Interviewer: The target is Hcp, a type VI secretion system protein from Bosea, and the binder is a nanobody.

Target: MAAEDIHLKLESPSVEGDSTVKGHEKELALQSWSFGANQTASMHEATGGGKGKSSFSDVQCFMRADTASVTLLQFLAKGTHIGKGTLIQRKAGDKPLDFVTLIMEEIIVSSVSLSGSGDEATVSFSLNFAKFEYKFAAQDAKGNKGKEPSFKYDIAKVDAA

Starting nanobody: QVQLAESGGGLVQAGGSLRLSCAASGRTSNLYAMGWFRQAPGKERDFVAGIRWFSGTTYYADSVKGRFTITRDNYKNTLYLQMDSLKPEDTAVYYCKGLVRKSGTQGTDDVWGQGTLVTVSS

Backbone model:
């Protein structure tokens, strides 16, 4: 169940994987992902945004190797710019809920690591991007989709001195 | 790994025009965006115009809208600023800035050119 619960679609140019899940055909089926942020704080009476600076990690992704592994490595080597990426994580049930959505724009593949053991191969890769939107959908007591707040951030704001 | 080299500054009369260039070299696939800033005597460094490197989306300070045009040539990796209808208030050192992807994180490194002086005489 876990490997079919998380999908990543990369577009413009596409990176096609082997997923056969309805609505996510040829997307990358991830086993896990991670993404983080930090805020630097000034010891000298920080008063907010002008003194502190946010940083966000690359998105780290882990999957069983599939045909996308070749494309990811090619894009890493060439520095290929990918226009958009959409990561969706779904809770299973009678009516599945997409509870995490991470939309990334202006993406490059920043690392690819391939590993093999026995009859298995896996791929770890990371995505660097210029802007993102993170959405999280709450589930109410009846299992229906509740509120879905979002946070948008543009890492590449050119007008900051 | 990205280096910026500016050119095109000089002396020009009010109402005149000038075109600044900024050549980017090195790992230019790492550029998010580029822009121009200026610093007048006794003032802070101010944003003038910017462009997202791959999409081409442009941004302008209110003080230069309609007079200045930012463009880029992805093939030559060169940023341009066409400055028209120049005023004495545009006199400043103009700096090219690149926003470069950080290795392993989503933050940016700022890369600056050396600056080029633009003097607009009345």
């Amino acid at each position: 169940m876990a490997a079919e619960d998380i999908h990543l679609k990369l577009e413009s140019p596409s990176v096609e994987g082997d997923s056969t899940v309805k609505g996510h055909e040829k997307e990358l089926a991830l086993q896990s992902w991670s993404f983080g942020a930090n805020q630097t704080a000034s010891m000298h009476e920080a008063t907010g945004g002008g003194k502190g600076k946010s940083s966000f990690s690359d998105v780290q992704c882990f999957m069983r190797a599939d045909t996308a592994s070749v494309t990811l490595l090619q894009f890493l080597a060439k520095g290929t710019h990918i226009g958009k990426g959409t990561l969706i994580q779904r809770k299973a049930g009678d009516k599945p809920l997409d509870f995490v959505t991470l939309i990334m724009e202006e993406i490059i593949v920043s690392s690819v690591s391939l590993s093999g053991s026995g009859d298995e191969a896996t791929v770890s890769f990371s995505l660097n991007f210029a802007k993102f939107e993170y959405k999280f959908a709450a589930q109410d007591a009846k299992g229906n989709k509740g509120k879905e707040p979002s946070f948008k951030y543009d890492i590449a704001k050119v007008d900051a001195a | 790994q990205v280096q910026l080299a500016e050119s095109g500054g000089g002396l020009v009369q009010a109402g005149g025009s000038l075109r600044l260039s900024c050549a980017a070299s090195g790992r230019t696939s790492n550029l998010y965006a580029m822009g121009w800033f200026r610093q007048a005597p006794g003032k802070e460094r101010d944003f003038v115009a910017g462009i997202r490197w791959f999409s081409g989306t442009t941004y302008y300070a209110d003080s230069v809208k309609g007079r200045f045009t930012i463009t880029r040539d992805n093939y030559k990796n060169t940023l341009y600023l066409q400055m028209d209808s120049l005023k004495p208030e545009d006199t400043a050192v103009y700096y090219c800035k690149g926003l470069v992807r950080k290795s392993g994180t989503q933050g940016t490194d700022d890369v600056w050119g050396q600056g080029t002086l633009v003097t607009v005489s009345s």

Where is the site?

Designer: It spans target strands around Phe56 and Asn128, nearby loops, and the tail from Ile155 to Ala161. Numbering is sequential along each chain, not antibody-style. The structures and binding effects, however believable, are computed rather than measured.

Interviewer: What does Y32M/Y59N/K102G/T105Q do to the nanobody?

Designer: Tyr32 in CDR1 hydrogen-bonds to the target's Asn128 and Phe129, and Tyr59 in CDR2 rests on Val158. In CDR3, Lys102 grazes Asn128 and Thr105's backbone bonds to it. Predicted binding is improved, making this the reference, the design to beat. Met32 loses those bonds but still packs on Ala130 and Ala156, Asn59 bonds to Val158's backbone, and Gly102 and Gln105 touch little. The credit can't be divided here.

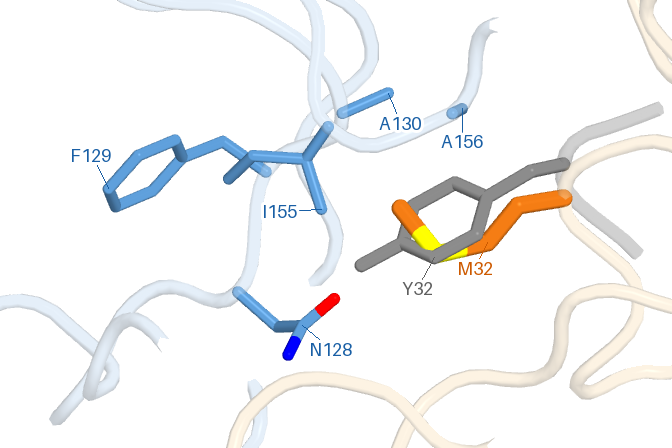
Y32M near the target's Asn128, Ala130 and Ala156, with the old side chain gray, the new orange and target residues blue. Only one of the repeated predictions is pictured each time, with dashes for its possible hydrogen bonds; only those that persist from model to model count as bonds in the text.

Interviewer: And S29G/F54T/S55V/G107P?

Designer: Phe54 in CDR2 packs against the target's His81, while the other three barely reach the target. Predicted binding is essentially unchanged, so the reference stays. Thr54 hydrogen-bonds to His81, Val55 meets Glu106, and Pro107 lies on the target's Lys53 and Ser55. Losses, such as Thr108's contact with Ile155, may offset these gains.

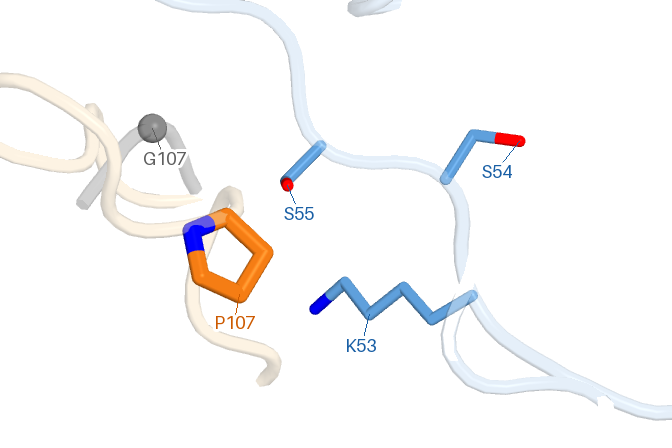
G107P beside the target's Lys53 and Ser55.

Interviewer: What about F54N alone, replacing that ring on His81?

Designer: It gives improved predicted binding and becomes the reference. Asn54 hardly touches His81, while the binder's Gly107 gains a backbone bond to Asn128. The ring seems dispensable, and a small polar group may suit this polar patch.

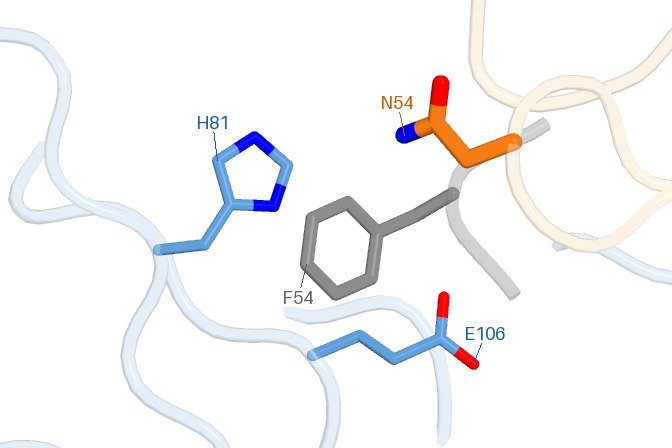
F54N near the target's His81 and Glu106.

Interviewer: Asn59 touches the target's Lys157 and bonds to Val158's backbone. How does N59S fare?

Designer: Predicted binding is reduced, and Asn59 stays. Serine makes no lasting contact, probably being too short to reach that backbone.

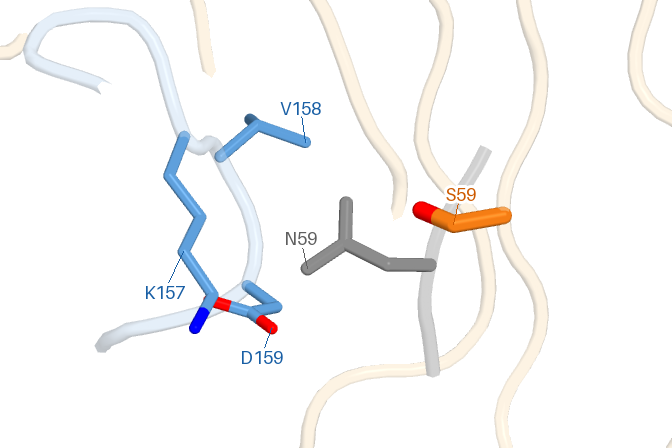
N59S beside the target's Lys157 and Val158.

Interviewer: Gly35 in CDR1 just brushes the target's Val158. What happens with G35W?

Designer: Predicted binding is about unchanged, so glycine remains. Tryptophan packs on Val158, but framework Phe37 loses its hold on Val158, Ala160 and Ala161. One contact apparently replaces others.

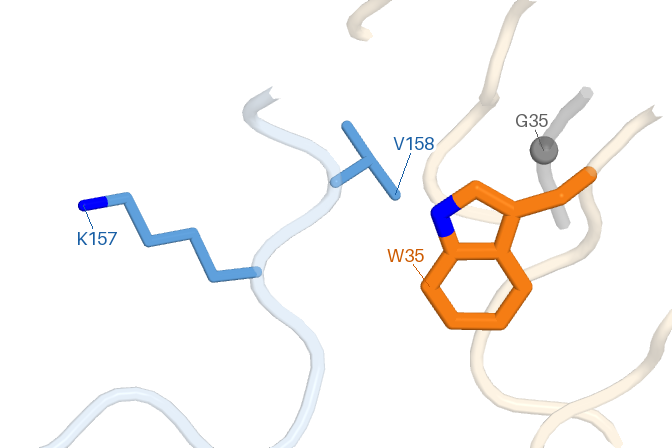
G35W next to the target's Lys157 and Val158.

Interviewer: How about A33I/L99F/Q106E/T108I?

Designer: Ala33 skims the target's Ala156 and Val158, and Leu99 in CDR3 packs on both. Gln106 grazes Phe56, and Thr108 rests on Ile155. Predicted binding is greatly reduced, with no reliable placement of the nanobody, so the reference holds. Extra bulk may crowd the tail, but no mutation can be singled out.

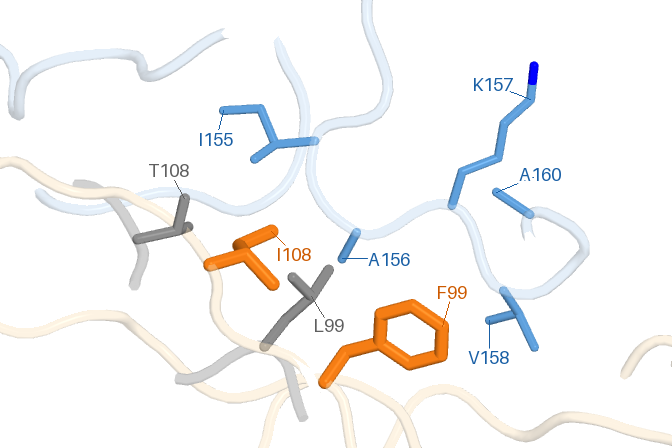
L99F and T108I near the target's Ile155, Ala156 and Val158.

Interviewer: Gly107's backbone now bonds to the target's Phe56 and Asn128. What does G107E do?

Designer: It sharply reduces predicted binding and is dropped. Glu107 loses both bonds, only grazing the target's Ser55 and Phe56. A long, charged side chain may not fit this close approach. Proline is tolerated in the earlier combination, where the reference lacks these bonds, so glycine isn't the only possibility.

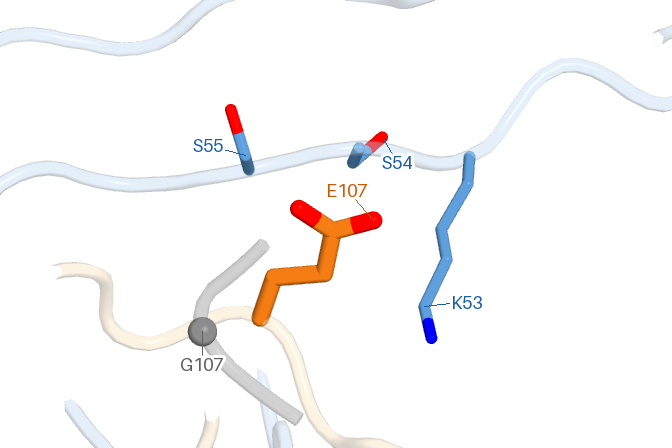
G107E by the target's Lys53 and Ser55.

Interviewer: And R52Y/L99M/R101Y/G104D?

Designer: Arg52 in CDR2 forms salt bridges with the target's Glu106 and Asp154. Leu99 lies on the tail, Arg101 bonds to Glu106 and Asn128, and Gly104's backbone bonds to Asp58. Predicted binding is heavily reduced, and none is kept. No dependable structure emerges, so losing Arg101's network is only one possible cause.

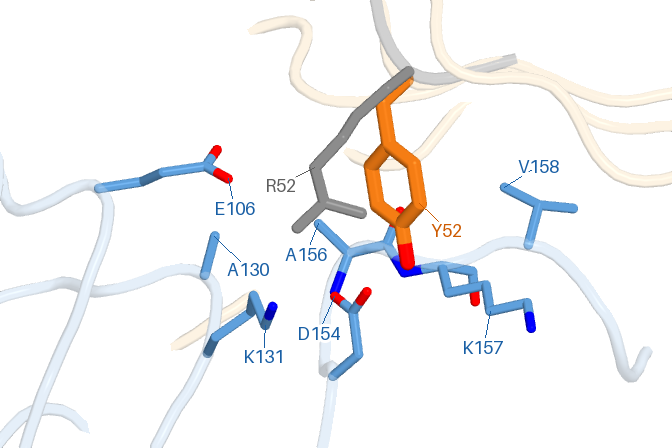
R52Y among the target's Glu106, Lys131 and Asp154.

Interviewer: What about R52E, reversing the charge in those salt bridges?

Designer: Predicted binding is improved, giving a new reference. Glu52 pairs with the target's Lys131 and still packs on Ala156, though Asp154's like charge is close. The binder's Asn54 now bonds to Glu106, and Arg101 adds a bond to Asn128's backbone. This patch offers both charges, and the new pairings plausibly outweigh the repulsion.

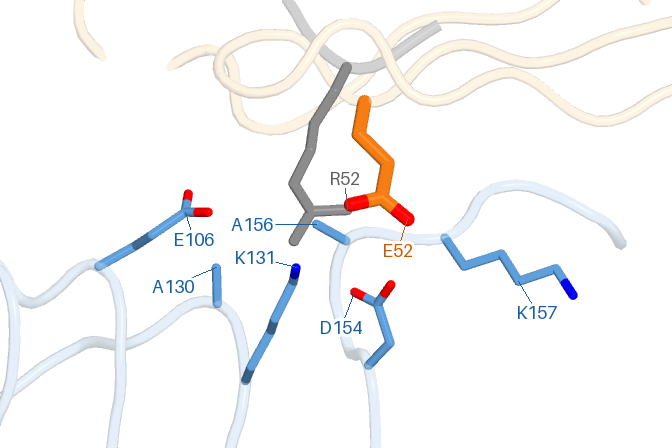
R52E with the target's Glu106, Lys131 and Asp154.

Interviewer: Gly102 scarcely meets the target's Asn128. What if G102K restores the original residue?

Designer: Predicted binding is strongly reduced, so Gly102 stays. Lysine finds no steady partner, and the binder's Arg101, Gly104 and Gly107 each lose a bond to the target's backbone. Glycine probably permits a CDR3 shape that positions its neighbours.

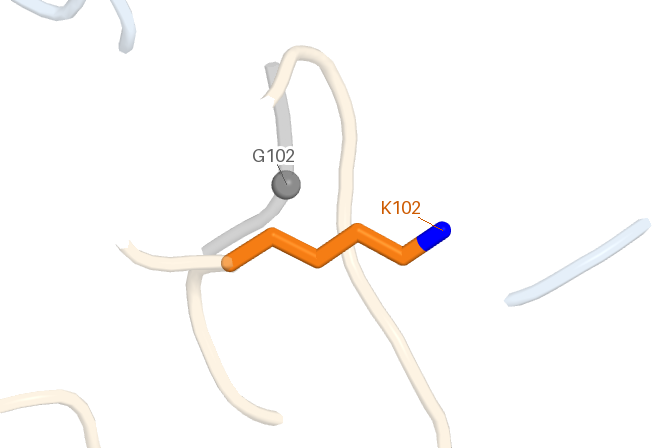
G102K, with no target residue near enough to draw.

Interviewer: What does G35V do at the glycine bordering the target's Val158?

Designer: Predicted binding is much reduced, no trustworthy pose appears, and valine is discarded. Since tryptophan is tolerated in an earlier reference, size alone is a poor explanation. The contacts don't settle it.

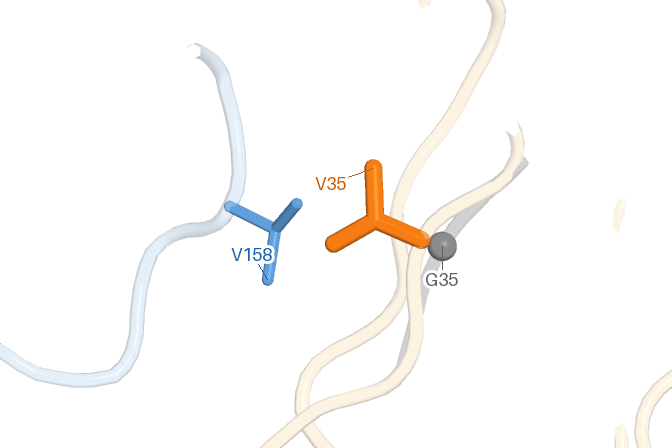
G35V near the target's Val158.

Interviewer: How does N59S/L99I/G102N/D110S compare?

Designer: Asn59 holds the target's Val158 backbone, Leu99 packs on Ala156, Gly102 grazes Asn128, and Asp110 in CDR3 forms a salt bridge with Lys53. This design has greatly reduced predicted binding and no convincing pose, so the reference stands. N59S is unfavorable alone and may contribute, but the others' shares are unknown.

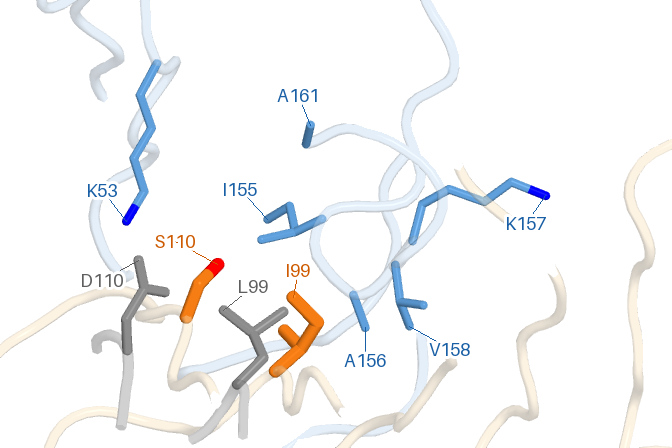
L99I and D110S near the target's Lys53, Ala156 and Val158.

Interviewer: And G50L/E52D/Q105H/G107S?

Designer: Gly50 in CDR2 brushes the target's Val158, Glu52 pairs with Lys131, Gln105 skims Ser55 to Ser57, and Gly107 bonds to Phe56 and Asn128. Predicted binding is steeply reduced, and these are set aside. A shorter acid or the loss of either glycine could matter, but without a credible pose that is conjecture.

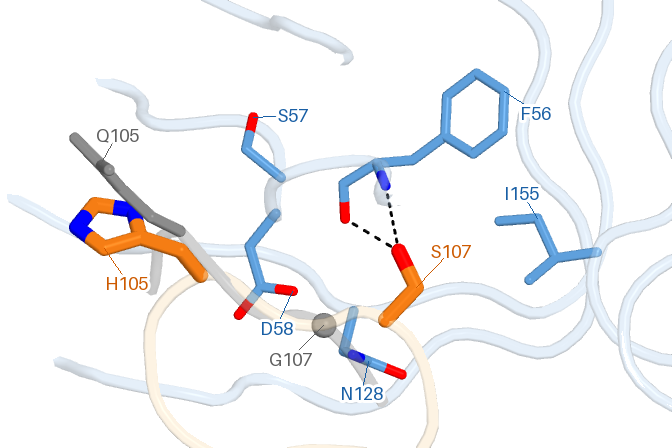
G107S and Q105H near the target's Phe56, Asp58 and Asn128.

Interviewer: Gly104 bonds through its backbone to the target's Asp58. What about G104R?

Designer: Predicted binding is roughly unchanged, as is the reference. Arg104 has no stable contact and Gly107 loses its bond to Phe56, while the binder's Met32 gains packing on Ile155. Those lost bonds therefore seem not to be indispensable.

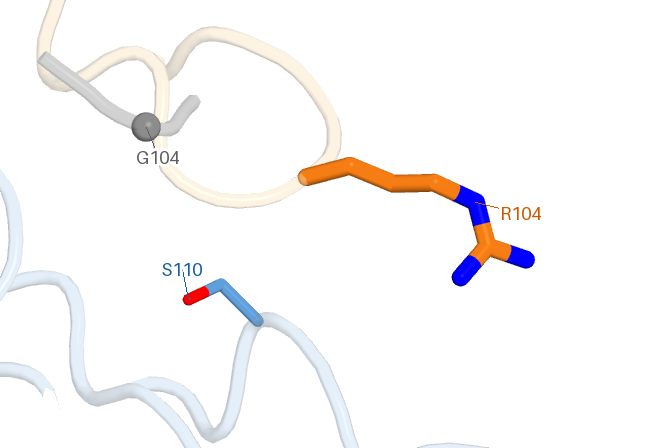
G104R near the target's Ser110.

Interviewer: And L99T/G104A/Q105N/D110G?

Designer: Leu99 touches the target's Ala156, Gly104 bonds to Asp58, Gln105 lies lightly by Phe56, and Asp110 pairs with Lys53. Predicted binding is reduced by a wide margin, so none carries forward. Thr99 bonds to Ala156's backbone and Asn105 to the target's Ser111, suggesting a shifted loop. The Asp58 bonds from position 104 and the Lys53 salt bridge vanish, though no single cause is isolated.

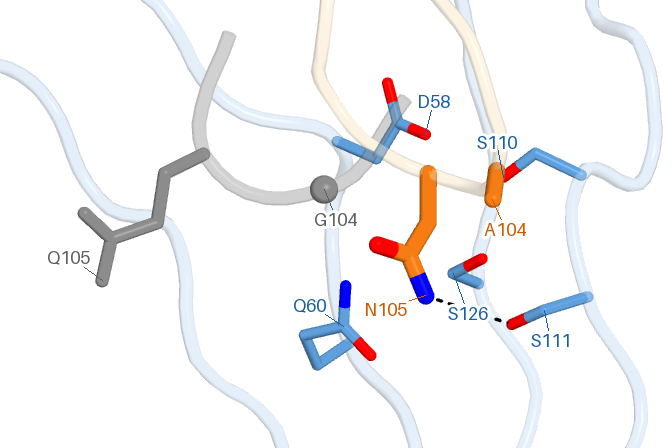
Q105N and G104A near the target's Asp58, Ser110 and Ser111.

Interviewer: Which design is best overall?

Designer: The one carrying Y32M/R52E/F54N/Y59N/K102G/T105Q. Its predicted binding is greatly improved over the start, with moderate confidence in the modelled interface.

Final nanobody: QVQLAESGGGLVQAGGSLRLSCAASGRTSNLMAMGWFRQAPGKERDFVAGIEWNSGTTNYADSVKGRFTITRDNYKNTLYLQMDSLKPEDTAVYYCKGLVRGSGQQGTDDVWGQGTLVTVSS

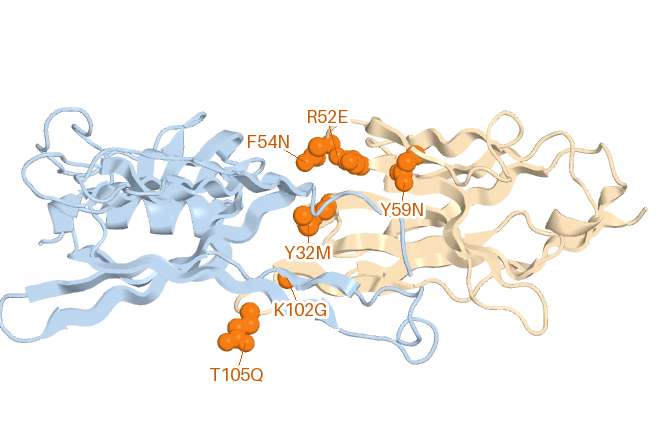
The final complex, with the target pale blue, the binder pale orange and changed side chains as orange spheres.

Interviewer: What does this target want from a binder?

Designer: The predictions favor hydrophobic cover for its tail: the binder's Met32, Ala33 and Leu99 on Ala156, and Phe37, Phe47 and Trp112 along Val158 to Ala161. Polar groups complete the interface, with Asn59 reaching Val158's backbone, Asn54 meeting Glu106, and Arg101 linking Glu106 and Asn128. Acids at binder positions 52 and 110 pair with the target's Lys131 and Lys53. In CDR3, they favor glycine at 102 and 107, apparently letting the loop lie against the target's strands.

Single mutations best support Glu52, Asn54, Asn59, Gly102 and Gly107. The predictions disfavor serine at 59, valine at 35, lysine at 102 and glutamate at 107. Every combination altering Leu99 also fares poorly, though that position is never changed alone.